# Designing a minibinder for ribosomal protein L5

Our target was 50S ribosomal protein L5 from Candidatus Liptonbacteria.

Target sequence: MSGYYLNMITKEQKNQIEKVVVNIGTGRMSQAGNFDKQILPELIKELKVITGQAPQVIKSKQAISGFKLKINQIIGLKITLRQKRAVDFLNRLINIVLPRIKDFRGLKPSVIDKNGILNIGIKDKVIFPEIAPEDSKVSFGLEVSVIPKFRNKEKAVALFKEMKVPVKHG

Starting binder: QKTLEELRKEALEKLLQGLSPNERRFFYDFFGPPPGFPKPPDDDDDDEVYSVPPDLFPRLLDELMKLEKKVIKEYKKNQ

Structure prediction before any mutation:
Amino acid sequence: MSGYYLNMITKEQKNQIEKVVVNIGTGRMSQAGNFDKQILPELIKELKVITGQAPQVIKSKQAISGFKLKINQIIGLKITLRQKRAVDFLNRLINIVLPRIKDFRGLKPSVIDKNGILNIGIKDKVIFPEIAPEDSKVSFGLEVSVIPKFRNKEKAVALFKEMKVPVKHG
Amino acid sequence: QKTLEELRKEALEKLLQGLSPNERRFFYDFFGPPPGFPKPPDDDDDDEVYSVPPDLFPRLLDELMKLEKKVIKEYKKNQ
């Protein structure tokens, strides 16, 4: 009963969304000695809770010796959400997560690029309601991209406005 | 008569200085602090949600690869 929340995203709006991509950088954390055994499992666990889906591990395909980046080093985690999972994540993002931000004044119009893709960074996952900050053992930010089935900025602005994405006017 | 490491440090410093604070945070999250560039001090004024350019990760990775090639070429040329 208490786990229910309103889904404000219509079927017609859902049909216009191709996917939601969530990226997490692990390069800073992967330099810690306990990354593989302690940090990474906790990251995966929390991302599954936030998105409803297990992440894909992104490894470097090349070494860059001057930067001490090793081949097969884990540099990120990626989740691609489609259909119901994308809608569920967007509904939480728009209607729960963003309104919880202290002193939130809206997203800049530049978050919607010339191809109609919404791109935002989230500094810390603690703004997600599924996370209990006292119980969390890791800290990470998220990059979220909302990709419509079309590549038209004007259509995307209209779609995201209909979905109540809080983009500043201007 | 700069060493290879000195050339790398100069080139990385220039790259990082050209990034916005949000892009720099993204860089450190995905690639970790480069050698000789410790994590910046905590910033209490950063927005919880911010705009990022599209395709930032592949763009930055490509720039790092190009930067490394350029530095090695410059070093060999000056030997």

Nobody measured binding here; every structure and outcome came from a predictive model.

## Mutant 1

We began with K39→E, V52→L and P54→H in the binder's loops. The predicted effect was a tighter hold on the target.

K39 had made no steady contact, but glutamate formed a salt bridge with target R28. L52 kept valine's packing on target I120 and E143, reached G121, and hydrogen-bonded backbone to backbone with target N119. H54 traded proline's contact with target D113 for packing on I117, N119 and I147, also hydrogen-bonding to N119. Any of these gains could have helped, and this mutant became the baseline.

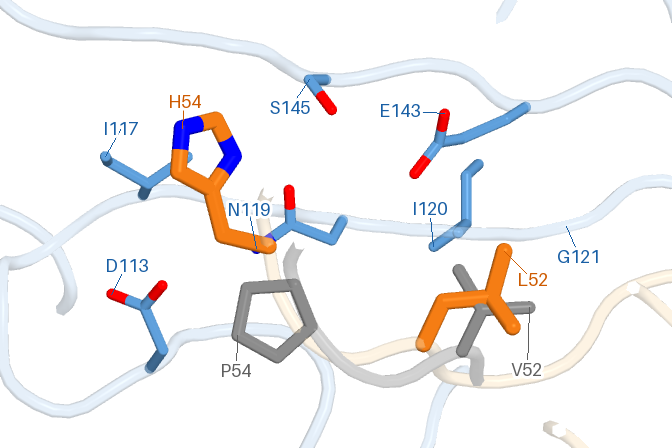
V52→L and P54→H near target I117, N119 and I120, with old side chains gray, new ones orange and target residues blue. These views use one predicted model apiece and draw its polar contacts as dashes; the text follows the consensus of the predictions, so the two can differ.

## Mutant 2

Next came L12→Y, E39→D and E48→M, with predicted binding on par with the baseline.

In the first helix, tyrosine lay against target F67 as leucine had. In the loop, the shorter D39 still paired with target R28, and M48 kept its backbone hydrogen bond to target K123. A hydrogen bond to target D124 gave way to packing, and binder D46 lost its salt bridge to target K123. With the main contacts largely preserved, little seemed to change. We kept the baseline.

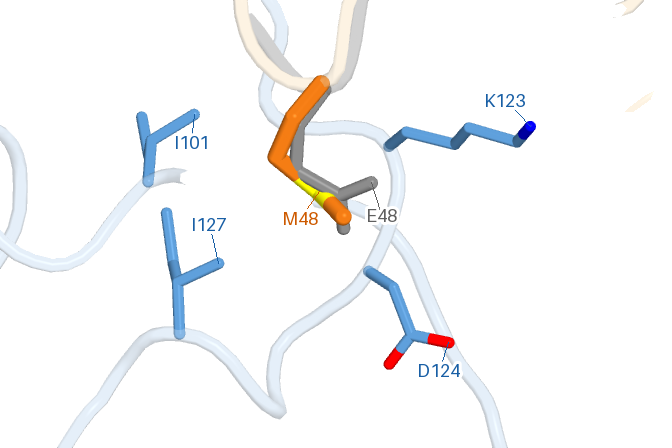
E48→M beside target I101, K123, D124 and I127.

## Mutant 3

With D46→I and Y50→L, predicted binding held.

In the loop, isoleucine replaced a salt bridge to target K123 with packing and a backbone hydrogen bond. On the binder's strand, L50 stopped packing against target G121 but kept their backbone hydrogen bond, which needs no aromatic ring. Gains and losses apparently balanced, and neither substitution was retained.

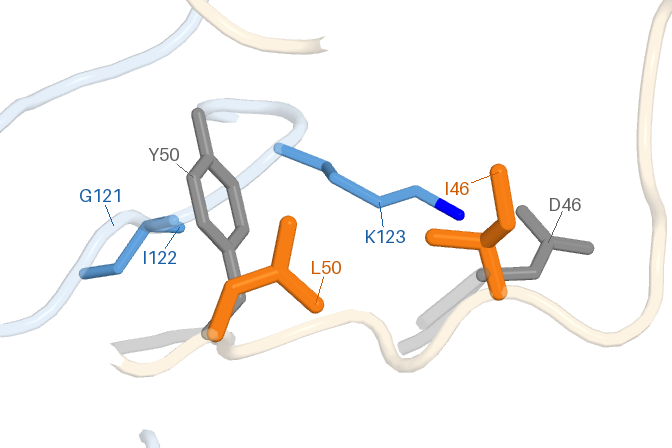
Y50→L and D46→I by target G121, I122 and K123.

## Mutant 4

Given F26→I, D45→V and Y50→L, the binder was expected to bind less strongly.

The model could not place it reliably, leaving no new contacts to read. Y50→L had just been tolerated, and D45, in the loop, had no steady partner. Suspicion therefore fell on position 26 in the second helix, where phenylalanine had rested on target E143. Isoleucine branches close to the backbone and may have fitted poorly. The baseline stood.

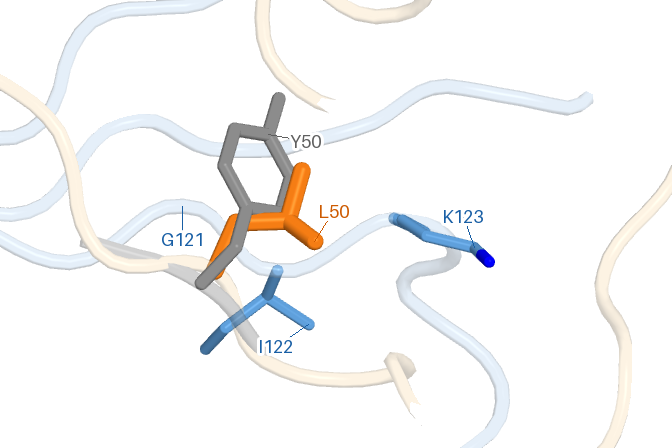
Y50→L near target G121, I122 and K123.

## Mutant 5

Here was the takeaway for L12→E and D29→N: predicted binding deteriorated.

Position 12 still touched target F67, but now offered a charged group to a nonpolar ring, plausibly a poorer match than leucine or tyrosine. In the second helix, D29 had only brushed target G25 through R28, and asparagine brushed R28 alone. We could not separate these effects, and dropped both substitutions.

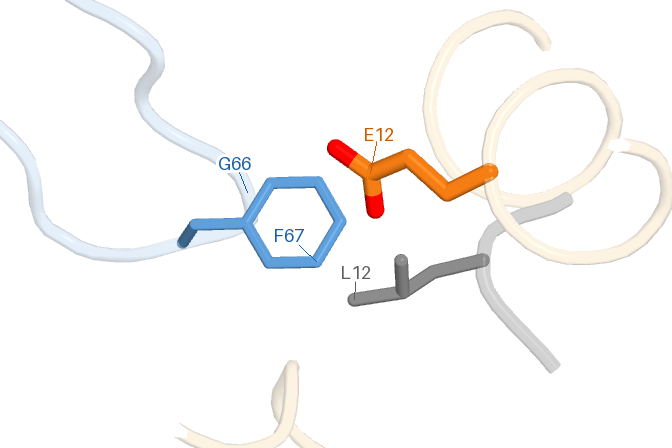
L12→E beside target G66 and F67.

## Mutant 6

The computed verdict on F31→W, Y50→Q and M65→S was much weaker binding.

No dependable pose emerged. F31, in the second helix, had packed against target F67, and tryptophan may have been too bulky there. Glutamine put a polar side chain on the strand facing target G121, while serine shortened the third helix's reach toward target Q62. Any of these might have been responsible, and none was kept.

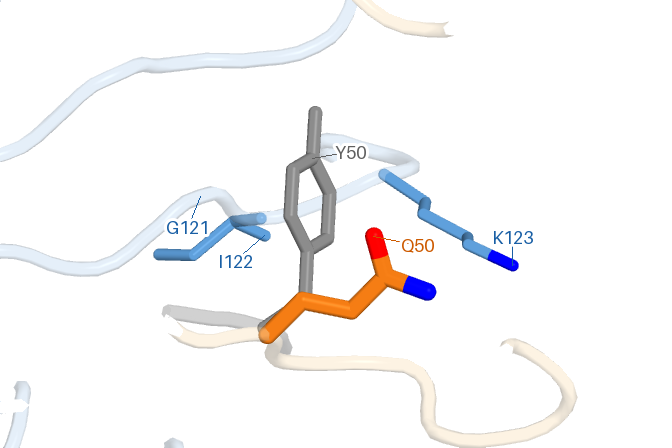
Y50→Q near target G121, I122 and K123.

## Mutant 7

Then we had D29→I, L56→F and M65→E. The modelled hold on the target was far tighter.

Where aspartate had hardly engaged, I29 packed against target K123, whose long hydrocarbon stem can suit a nonpolar partner. L56, in the third helix, had grazed target E143, while F56 made a hydrogen bond to it involving the backbone. M65 had touched only target Q62. Glutamate packed on K61, Q62 and I64 and hydrogen-bonded to the backbone of target K61.

Meanwhile, binder F26 moved from target E143 to G121, I122 and K123, and binder R8 lost a hydrogen bond to target S65. The broader engagement probably explained the gain, though no single substitution could claim it. All three entered the new baseline.

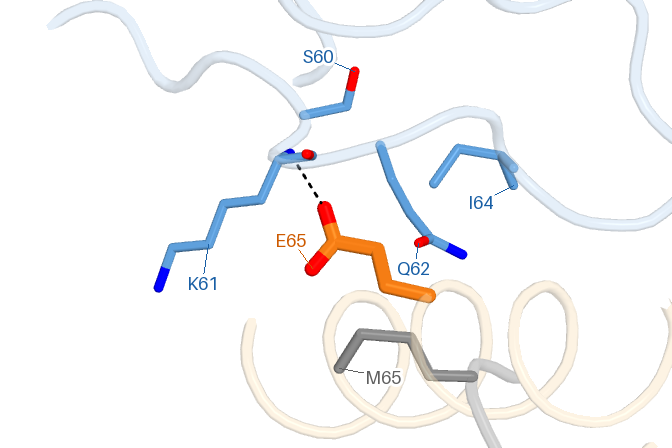
M65→E against target K61, Q62 and I64.

## Mutant 8

For F26→I with S51→L, predicted binding was far weaker than the baseline's.

The binder had no trustworthy placement, as in the earlier mutant carrying F26→I. On the strand, S51 had hydrogen-bonded to target S110 and nestled against V111. Leucine has no hydroxyl and needs more room, so it offered a second plausible cause. Both substitutions were discarded.

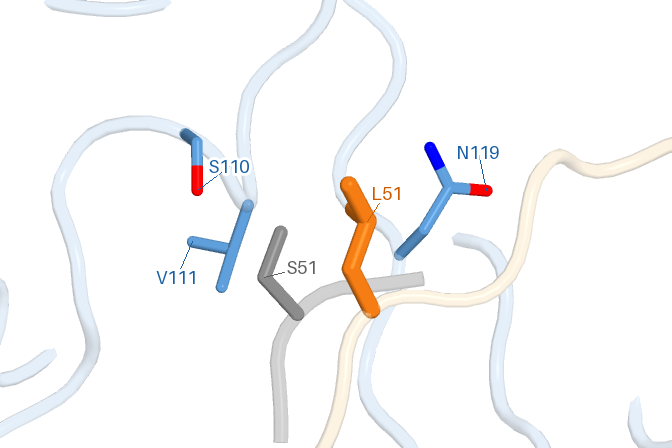
S51→L near target S110, V111 and N119.

## Mutant 9

With D55→H and L67→E, computed binding stayed about the same.

Loop position 55 skimmed target N119, E143 and S145 with either side chain. In the third helix, E67 gave up leucine's contact with target S65. Binder L64 left target F67 while binder P35 picked it up. Both substituted sites seemed peripheral, and the baseline remained.

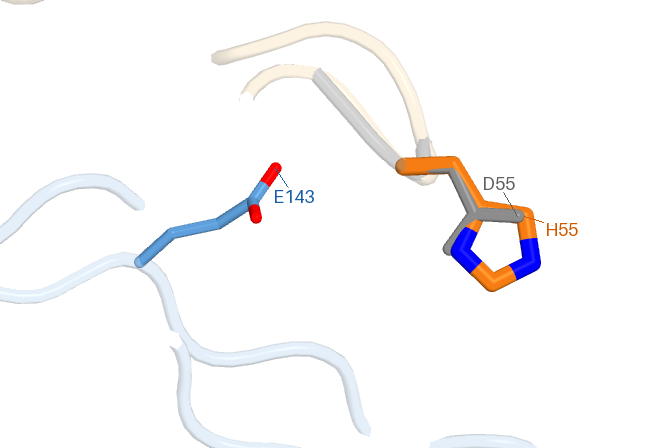
D55→H beside target E143.

## Mutant 10

Carrying P33→E, E48→N and E68→H, the binder was predicted to bind about as strongly.

Loop position 33 went from slight contact to none that lasted. N48 preserved the backbone pairing with target K123 and hydrogen-bonded to the backbone of target D124. In the third helix, H68 kept target Q62 but lost glutamate's hydrogen bonding to target S65. The salt bridge from binder E39 to target R28 also disappeared, so these polar contacts may have been dispensable or compensated. Nothing was carried forward.

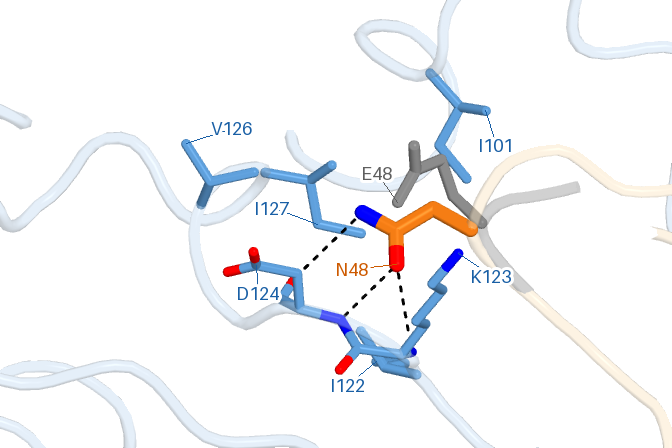
E48→N among target I101, K123, D124 and I127.

## Mutant 11

The takeaway for Y50→V, P53→Y and L64→W was a sharp fall in predicted binding.

The model settled on no convincing pose. Valine shortened a side chain that had lain on target K123. Tyrosine replaced a rigid loop proline that had only grazed target N119 and E143, and tryptophan enlarged a third-helix residue packed against target I64 and F67. Crowding or a changed loop shape was plausible, but unproven. We stayed with the baseline.

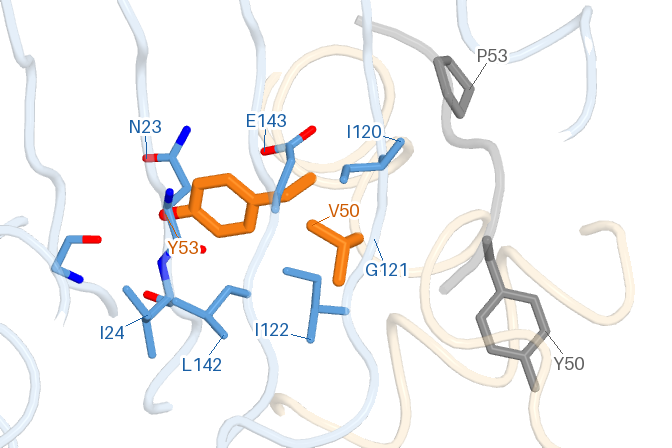
Y50→V and P53→Y laid onto the earlier design's pose, near target I120, G121 and E143.

## Mutant 12

On Y50→F and K69→R, the computed verdict was that binding worsened.

F50 kept the backbone hydrogen bond to target G121, but its packing shifted there from K123. Binder F26 also lost target I122 and K123. In the third helix, R69 added a hydrogen bond to lysine's packing on target Q62. Looser packing around target K123 may have mattered, but leucine had been tolerated at position 50, so we could not simply blame the missing hydroxyl. Neither substitution was kept.

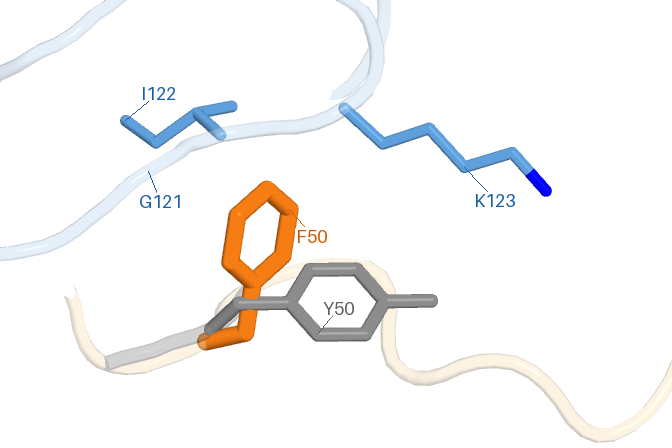
Y50→F by target G121, I122 and K123.

## Mutant 13

The substitutions here were P33→M, S51→L and E65→R. The predicted hold was far looser.

The pose was too uncertain to interpret. P33 had made little contact, whereas S51→L again removed the hydroxyl facing target S110. Arginine at 65 reversed the charge beside target K61, possibly causing repulsion. The baseline was unchanged.

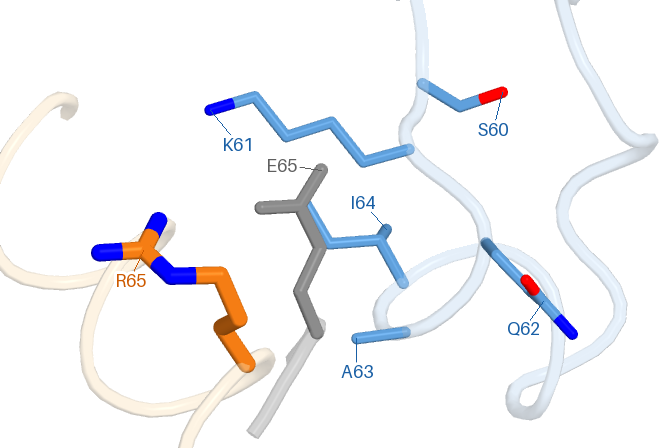
E65→R near target K61, Q62 and I64.

## Mutant 14

We next assessed F31→Q, P34→R and E48→D, whose modelled binding fell far below the baseline's.

Without a reliable complex, we could reason only from the old contacts. F31 had packed on target F67 and I75, and loop residue P34 on F67 too, so polar replacements probably undermined that nonpolar patch. Position 48 had accepted methionine and asparagine, making aspartate a less obvious suspect. All three were dropped.

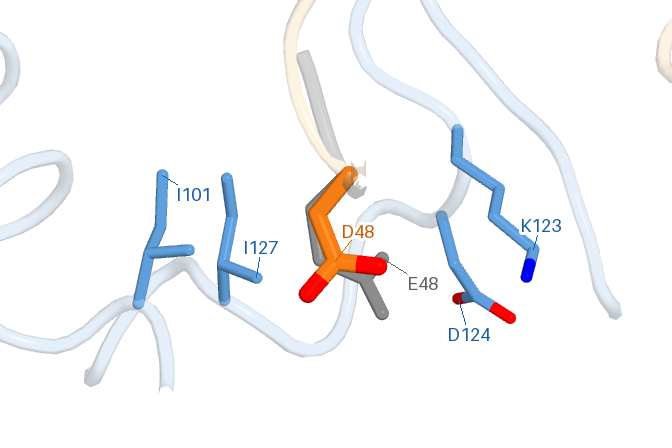
E48→D near target I101, K123, D124 and I127.

## Mutant 15

With Y28→S, F31→H and D55→Y, predicted binding worsened greatly.

The binder could not be positioned with confidence. Y28, in the second helix, had contacted target R28 through a backbone hydrogen bond, and D55 had been marginal. Histidine at 31 retained a ring, but a smaller, more polar one that may have suited target F67 and I75 poorly. We kept the baseline.

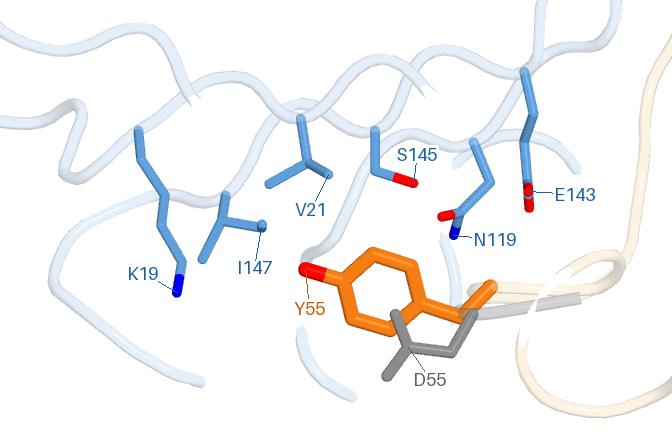
D55→Y near target N119, E143 and S145.

## Mutant 16

With F31→P and S51→Y, the binder was expected to bind far less strongly.

No credible pose was found. Proline removed the ring facing target F67 and could have distorted the helix, while tyrosine put bulk where serine had fitted against target S110 and V111. Either might have sufficed, and neither was retained.

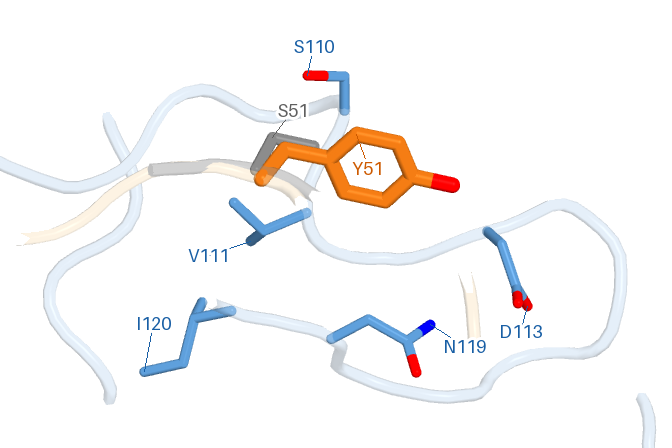
S51→Y near target S110, V111 and N119.

## Mutant 17

For F26→M and Y28→F, the takeaway was that predicted binding improved.

M26 kept phenylalanine's packing on target G121 and I122 but released K123. F28 preserved the backbone hydrogen bond to target R28. Nearby, binder F30 gained packing on target I24, L142 and E143. Flexible, unbranched methionine may have let the helix settle in a way isoleucine could not, although Y28→F might equally have contributed. Both were carried forward.

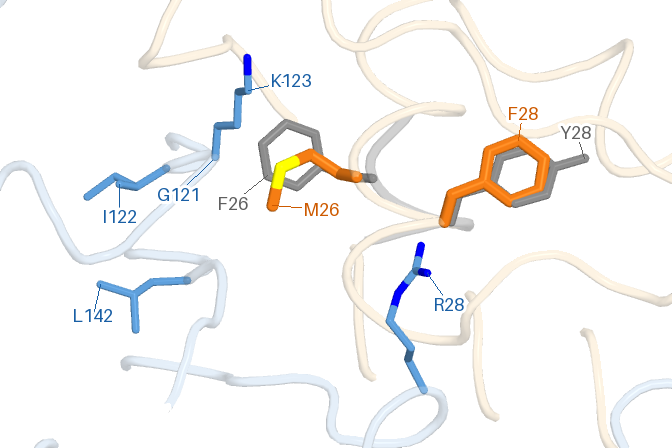
F26→M and Y28→F with target R28, G121, I122 and L142.

## What the predictions favored

Mutant 17 was the best design overall, with a confidently modelled interface and far better predicted binding than the start. It carried F26→M, Y28→F, D29→I, K39→E, V52→L, P54→H, L56→F and M65→E.

Final binder: QKTLEELRKEALEKLLQGLSPNERRMFFIFFGPPPGFPEPPDDDDDDEVYSLPHDFFPRLLDELEKLEKKVIKEYKKNQ

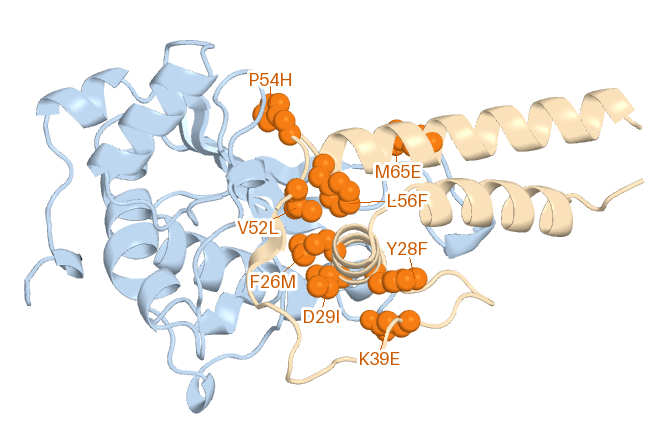
The final complex, with the target pale blue, the binder pale orange and side chains differing from the start as orange spheres.

Since substitutions always came in groups, preferences at single positions remained inferences. The predictions favored a binder segment from 48 to 52 pairing its backbone with target K123, G121 and N119. Along it, they favored tyrosine at 50, a small hydroxyl at 51 for target S110, leucine at 52 against target I120, and histidine just beyond at 54.

They also favored nonpolar side chains in the second helix: methionine at 26 against target G121 and I122, isoleucine at 29 against target K123, and phenylalanines at 27, 30 and 31, with 27 and 31 covering target F67. Around this core, the favored design placed an acid at 39 for target R28, F56 and F57 by target E143, and glutamate at 65 by target K61.

The choices to avoid, judging by predicted binding, were replacing binder F31, enlarging S51, and introducing isoleucine at 26, glutamate at 12, or serine or arginine at 65.